The target is a heavy metal-binding family protein from Ruminococcus.

Target sequence: MVKMTLGVEGMMCPHCEAHVNEDISKAFKVESVVSDHDANTTVVVAEAAISEGELKKVIDEAGYKLVSYACENA

Starting nanobody, numbered sequentially along its chain: QVQLVESGGGLVQAGGSLRLSCAASGFTSNPYIDYWYRQAPGKEREWVAAIIYRRGYIEYADSVKGRFTISRDNAKNTVYLQMNSLKPEDTAVYYCYVFSGSNYWGQGTQVTVSA

Folding the sequences together gives this model.
């Protein structure tokens, strides 16, 4: 399993978390996605790494901004 | 030169209505995410409503759902908050906030609801 920790700006309401989670789950095969608008984070767990560029496209299209990316084995 | 200017605040009796406007200028792209926040004296700023144009999402805080309506006029680059059935607890400074690659806040407009 791979854990990707994303810094995401623009999530300023509780429902924004659900929208980001939905968009990522729709675009990629993931084990879990958890967004936190207070911490400005989205944590994605998947069998294989998803590139920063692919995640950036999804985040940008949702109307938010990807500001950091860290990938580690989980 | 991004500017956000709120207007439409004022004094109203409980049960009354007000319509707030947030006029945006200086943005180069449309759509973006529009939010309304409010802050009562001595309290933290709280989210009220959001319109996420690109995704077609409209969301409200539970405390205002069914009473407030957010809308947007893309031609005027203006977001509105229609506030109906106002209560004294709605008294606050109302801020528009825009996310479009960066964070932008307006100066606020005062809404006072008397019993």
């Amino acid at each position: 399993m791979v854990k990707m920790t994303l810094g995401v700006e623009g999530m300023m309401c509780p429902h924004c978390e659900a929208h980001v989670n939905e968009d990522i789950s729709k675009a990629f095969k993931v084990e879990s996605v958890v967004s936190d608008h207070d911490a400005n984070t989205t944590v994605v767990v998947a069998e294989a790494a998803i590139s920063e560029g692919e995640l950036k496209k999804v985040i940008d299209e949702a109307g938010y901004k990807l500001v950091s990316y860290a990938c580690e084995n989980a | 030169q991004v500017q956000l200017v709120e207007s439409g605040g004022g004094l109203v009796q409980a049960g009354g209505s007000l319509r707030l406007s947030c006029a945006a200028s200086g943005f180069t792209s449309n759509p973006y995410i529009d939010y309304w926040y409010r802050q009562a004296p001595g309290k933290e700023r709280e989210w009220v409503a959001a319109i996420i144009y690109r995704r077609g999402y409209i969301e409200y805080a539970d405390s205002v759902k069914g009473r407030f309506t957010i809308s947007r006029d893309n031609a005027k680059n203006t977001v509105y908050l229609q506030m109906n059935s106002l209560k004294p607890e709605d008294t606050a400074v109302y801020y528009c906030y825009v996310f479009s690659g960066s964070n932008y806040w307006g100066q606020g407009t005062q809404v006072t609801v008397s019993a």

All structures and binding effects described here are computed, and none has been measured.

## Variant 1: Y57N

Y57N shortens a side chain in the binder's CDR2 loop. The contacts of Y57 are unknown, since the starting design cannot be placed reliably on the target. Under this edit, interaction is predicted to be favoured. N57 rests against target H19, suggesting that a small amide fits here more easily than an aromatic ring. This variant becomes the running best.

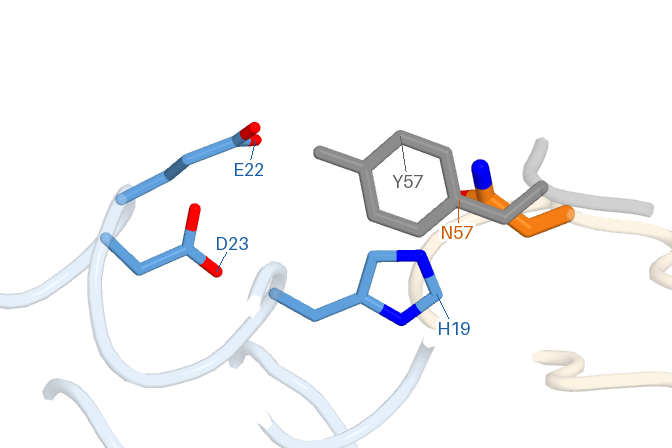
Y57N is shown near target H19, E22 and D23, with the old side chain grey, the new one orange and target residues blue. Only one of the repeated predictions is pictured each time, with dashes for its possible hydrogen bonds; the text counts only contacts that most of the models share.

## Variant 2: Y32R

In CDR1, binder Y32 only grazes target G63, and Y32R replaces it with a long, positively charged side chain. The predicted effect on binding is negative. The model no longer settles on a pose, so there are no contacts to explain the loss. Y32 stays.

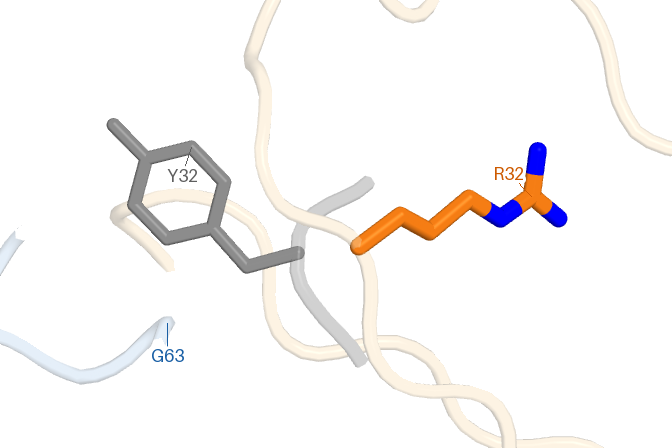
Y32R is shown beside target G63.

## Variant 3: G101D

G101D adds an acid to CDR3, where binder G101 brushes target K65. The variant is predicted to engage the target more strongly than the running best. D101 makes the same faint contact, which does not account for the gain. Longer-range attraction to the lysine or a less flexible loop may contribute. G101D is carried forward with Y57N.

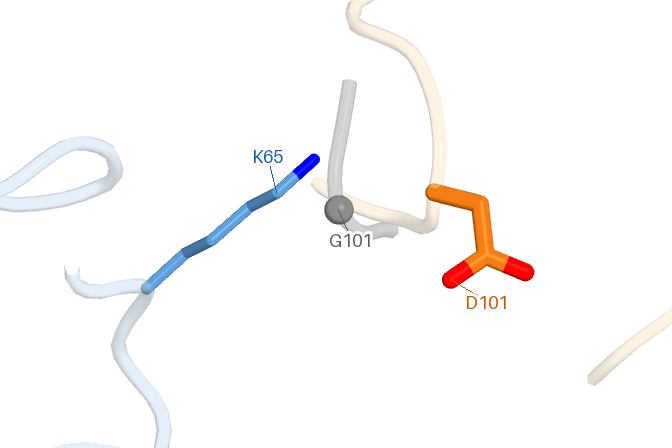
G101D is shown beside target K65.

## Variant 4: Y32R

Y32R is now made in a binder carrying D101, with Y32 still at the edge of target G63. Interaction is predicted to be favoured, and the edit is kept. R32 forms a salt bridge with target D60 and a hydrogen bond to the backbone of target Y64, which probably anchor CDR1. The two tests of Y32R differ only by G101D, so an edit's value can depend on another loop, perhaps because that loop steadies the pose.

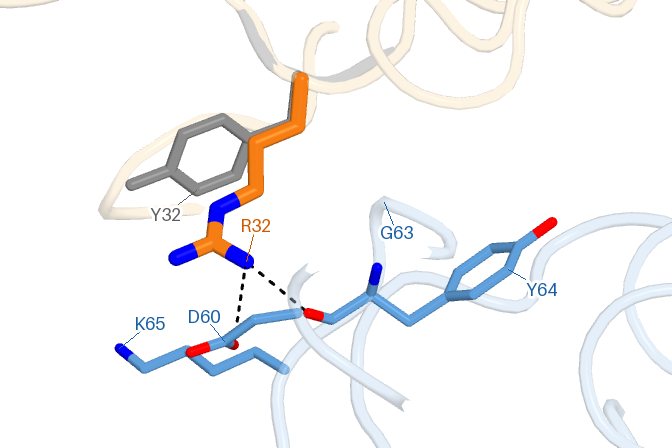
Y32R is shown with target D60, G63, Y64 and K65.

## Variant 5: N103Y

Binder N103 in CDR3 makes slight contact with target E9, and N103Y enlarges it. The computed effect on binding is roughly neutral. Y103 lies against target E9, G10 and M12 and hydrogen-bonds to the backbone of that glycine. Added contacts need not bring a net gain, possibly because burying polar groups has its own cost. N103 is retained.

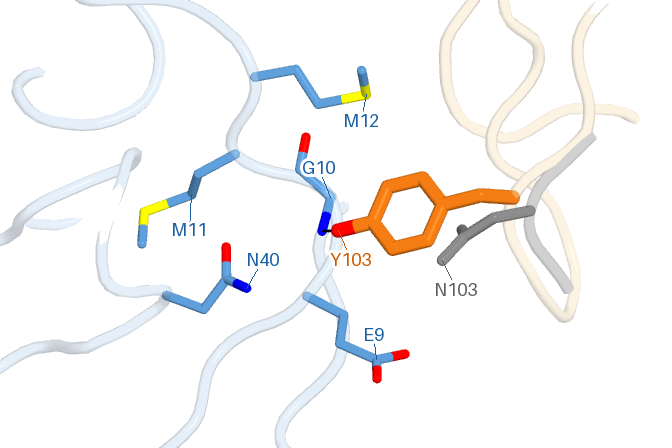
N103Y is shown with target E9, G10, M11, M12 and N40.

## Variant 6: F99Y

F99Y adds a hydroxyl to a CDR3 ring that sits against target E9, G10 and Y64. The variant is predicted to bind less strongly than the running best and is dropped. Y99 gains a hydrogen bond to target E9 but loses the packing against target Y64. That aromatic contact appears to be worth more than the new polar one.

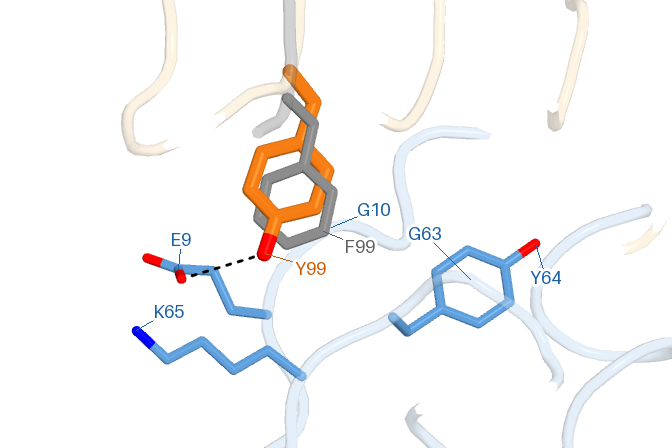
F99Y is shown with target residues including E9, G10 and Y64.

## Variant 7: D101E

In the running best, binder D101 hydrogen-bonds through its backbone to target K65. Under D101E, which lengthens the acid by one carbon, interaction is expected to be essentially unaffected. E101 keeps that bond and adds a salt bridge to the same lysine. The cost of ordering two flexible side chains may cancel the attraction. D101 remains.

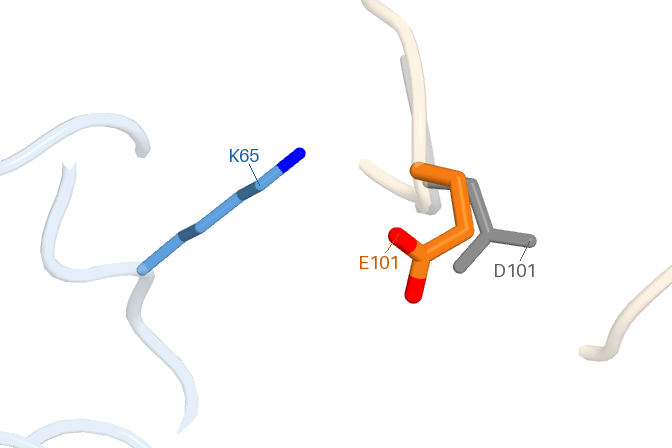
D101E is shown beside target K65.

## Variant 8: E59R

Binder E59 in CDR2 lies against target H15 and H19 and hydrogen-bonds to the latter. E59R reverses its charge. The predicted effect is strongly negative, and E59 stays. No reliable pose emerges, but arginine is bulkier and its side chain cannot accept a hydrogen bond, so it plausibly suits the histidines poorly.

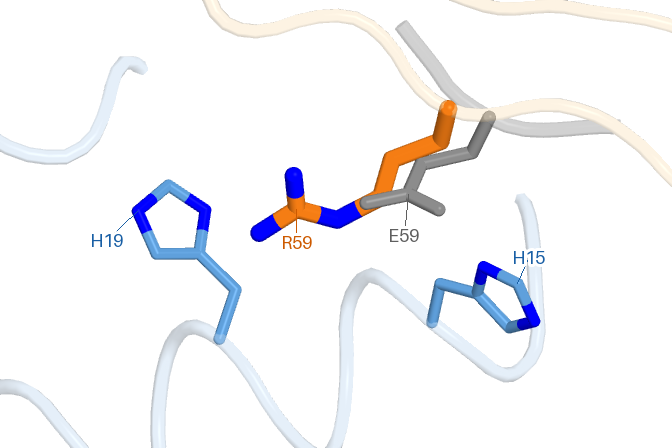
E59R is shown with target H15 and H19.

## Variant 9: R32K

R32K keeps the positive charge of the binder residue that links target D60 and the target Y64 backbone. The variant is predicted to engage less strongly than the running best. K32 loses both links and merely skims target G63 and Y64, although binder R55 gains a hydrogen bond to target H19. Charge alone seems insufficient without arginine's reach and multiple hydrogen-bond donors. R32 is retained.

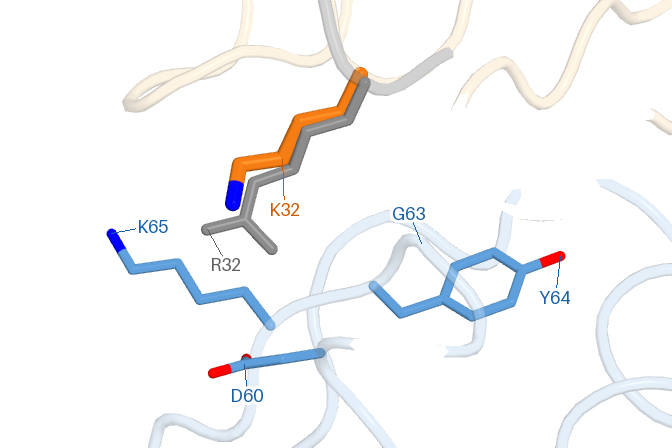
R32K is shown with target D60, G63, Y64 and K65.

## Variant 10: E59D

E59D shortens the binder acid that meets target H15 and H19. Interaction is predicted to be largely unaffected. D59 hydrogen-bonds to both histidines while packing only against target H15, and binder R55 gains a hydrogen bond to target H19. The site apparently accepts a carboxylate at either length. The running best keeps E59.

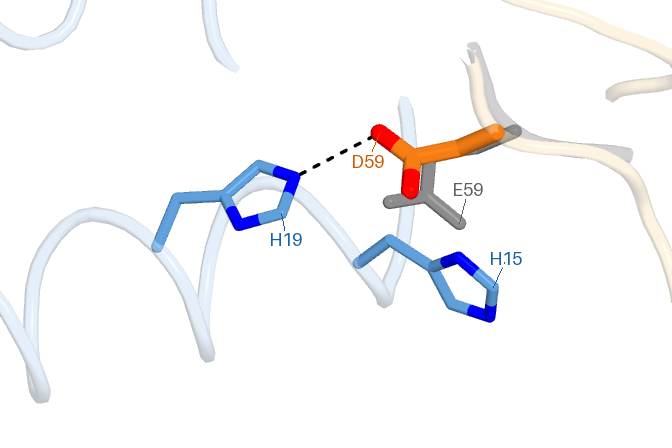
E59D is shown with target H15 and H19.

## Variant 11: E59Y

E59Y offers the same two target histidines an aromatic ring in place of the acid. The modelled effect on binding is strongly negative, and the edit is discarded. Y59 touches both but loses the hydrogen bond. Binder R55 also loses its salt bridge to target E22 and its packing against target H19 and A62. Together, the edits at position 59 suggest that it needs a compact acid, and that bulk can disturb a neighbour.

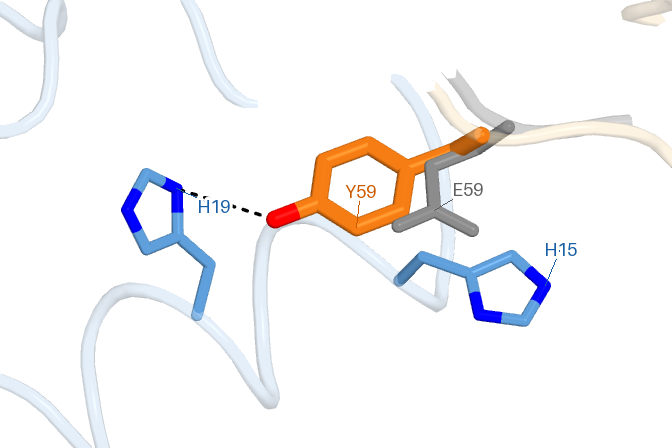
E59Y is shown with target H15 and H19.

## Variant 12: R55L

Binder R55 in CDR2 forms salt bridges with target E22 and D23 and leans on target H19 and A62. The R55L variant is predicted to bind far less strongly than the running best, and its placement becomes uncertain. Leucine can supply nonpolar packing but cannot pair with the acids, which probably explains the loss. R55 stays.

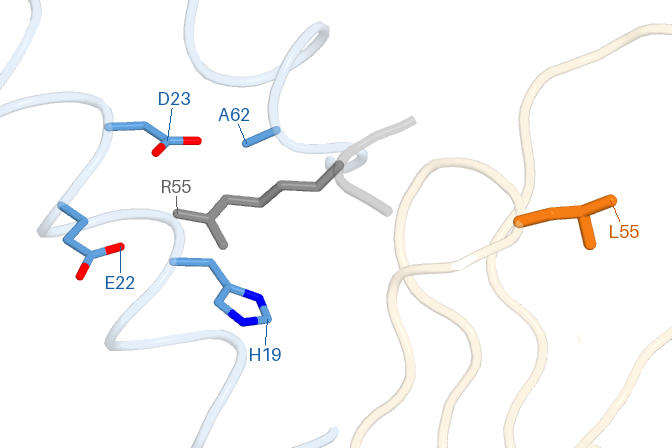
The R55L variant is laid onto the earlier design's pose, near target H19, E22, D23 and A62.

## Variant 13: I33Y

I33Y enlarges a CDR1 residue that rests on target Y64. Under this edit, interaction is predicted to be heavily disfavoured. With no dependable pose, the cause is uncertain, but a space suited to isoleucine may be too tight for tyrosine. I33 is retained.

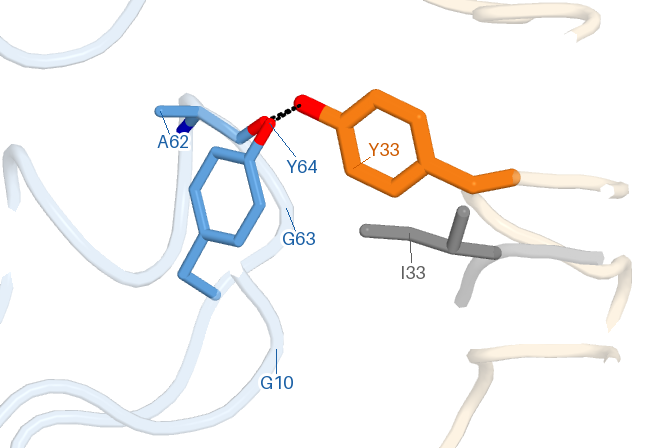
I33Y is shown with target G10, A62, G63 and Y64.

## Variant 14: Y35K

Binder Y35 in CDR1 hydrogen-bonds to the backbone of target G10 and M12 and nestles against target M12, C13 and C16. The predicted effect of Y35K is strongly negative, leaving no clear pose. Lysine removes the ring and its hydroxyl and brings a charge to a largely nonpolar, sulfur-rich surface, a likely mismatch. Y35 stays.

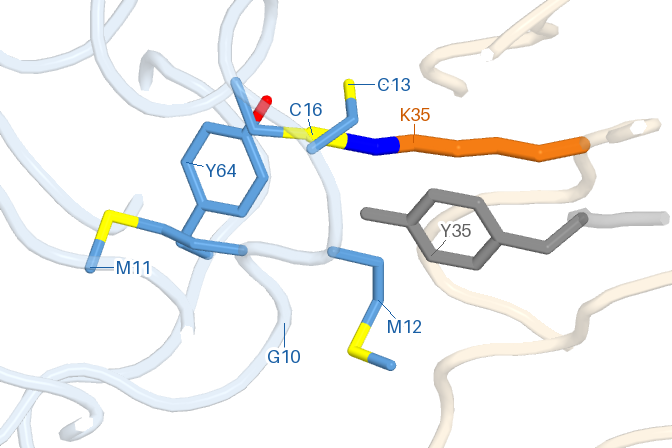
Y35K is shown with target residues including G10, M12, C13 and C16.

## Variant 15: Y35I/R55N

Y35I/R55N alters both the binder tyrosine that holds the target's M12 loop and the arginine that pairs with target E22 and D23. The variant is predicted to engage far less strongly than the running best and is set aside. It cannot be positioned with confidence. Isoleucine lacks the hydroxyl and asparagine the charge, but the loss cannot be assigned to either edit alone.

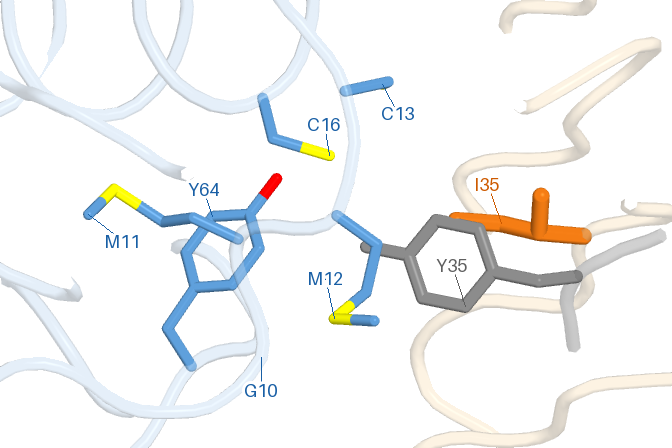
Y35I is shown with target residues including G10, M12, C13 and C16.

## Variant 16: F99N

F99N puts a small amide in place of the binder ring that contacts target E9, G10 and Y64. Interaction is expected to be strongly disfavoured, and no trustworthy pose remains. Taken with F99Y, this suggests a need for a nonpolar ring: adding a hydroxyl is costly, and removing the ring costs more. F99 is kept.

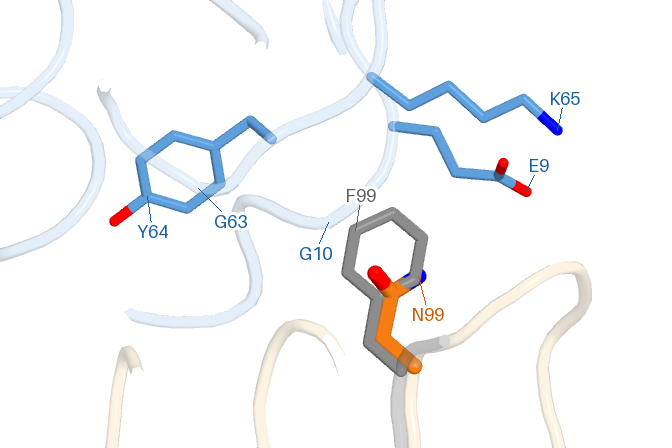
F99N is shown with target residues including E9, G10 and Y64.

## Variant 17: I52M/Y97L

I52M/Y97L edits two binder loops. In CDR2, I52 lightly touches target H19, A62, G63 and Y64, while in CDR3, Y97 sits against target M12. The predicted effect is positive, and both edits are carried forward. M52 settles against target H19, and L97 maintains the methionine contact. Binder R32 and R54 now also pack against target G63, and binder R55 hydrogen-bonds to target H19. A flexible methionine and a smaller leucine may let the loops seat more closely, though neither edit is tested alone.

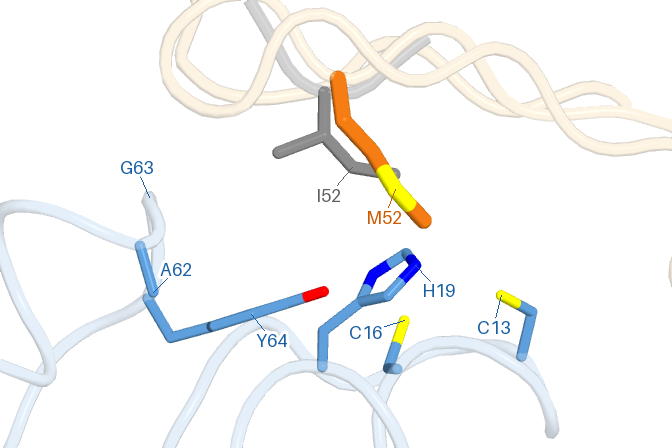
I52M is shown with target residues including H19, A62, G63 and Y64.

## Variant 18: R54K

Binder R54 in CDR2 holds target D60 by a salt bridge and a hydrogen bond to its backbone, and lies against target G63. The R54K variant is predicted to bind less strongly than the running best. K54 pairs with target D60 and E61 but gives up the backbone bond and the glycine contact. Binder R32, R55 and N57 also lose contacts with target G63, E22 and H19, respectively, though R55 gains a hydrogen bond to the target A62 backbone. Arginine seems to keep this network aligned, and R54 stays.

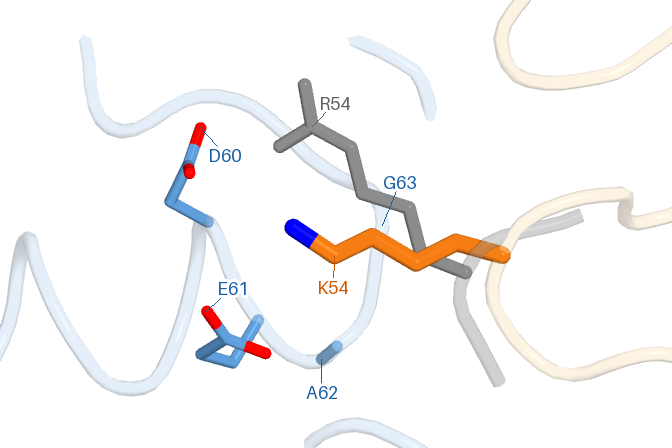
R54K is shown with target D60, E61, A62 and G63.

## What the target wants from a binder

The best design overall is variant 17, carrying Y32R/I52M/Y57N/Y97L/G101D. It is predicted to bind far better than the starting design, with moderate confidence in the modelled interface.

Final sequence: QVQLVESGGGLVQAGGSLRLSCAASGFTSNPRIDYWYRQAPGKEREWVAAIMYRRGNIEYADSVKGRFTISRDNAKNTVYLQMNSLKPEDTAVYYCLVFSDSNYWGQGTQVTVSA

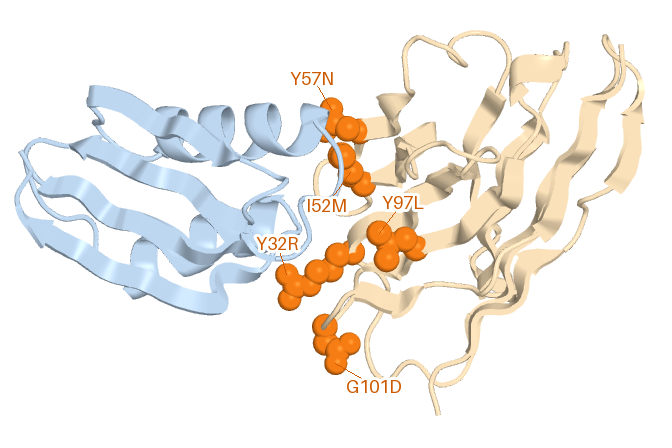
The whole final complex is shown with the target pale blue, the binder pale orange and side chains that differ from the start as orange spheres.

The predictions favour arginines facing the target's acids: binder R32 and R54 at target D60, and binder R55 at target E22 and D23. Beside target H15 and H19, they favour an acid at binder position 59 and asparagine over tyrosine at 57.

Around target G10, M12 and Y64, they favour closely fitted shapes from the binder: a ring with a hydroxyl at 35, a compact aliphatic side chain at 33 and a nonpolar ring at 99. Binder M52 and L97 are supported as a pair, and either acid serves at 101, near target K65.

The predictions argue against lysine at binder positions 32, 35 and 54, loss of charge at 55, bulky replacements at 33 and 59, and added polarity at 99. Overall, they favour preserving this network above adding an isolated hydrogen bond or salt bridge.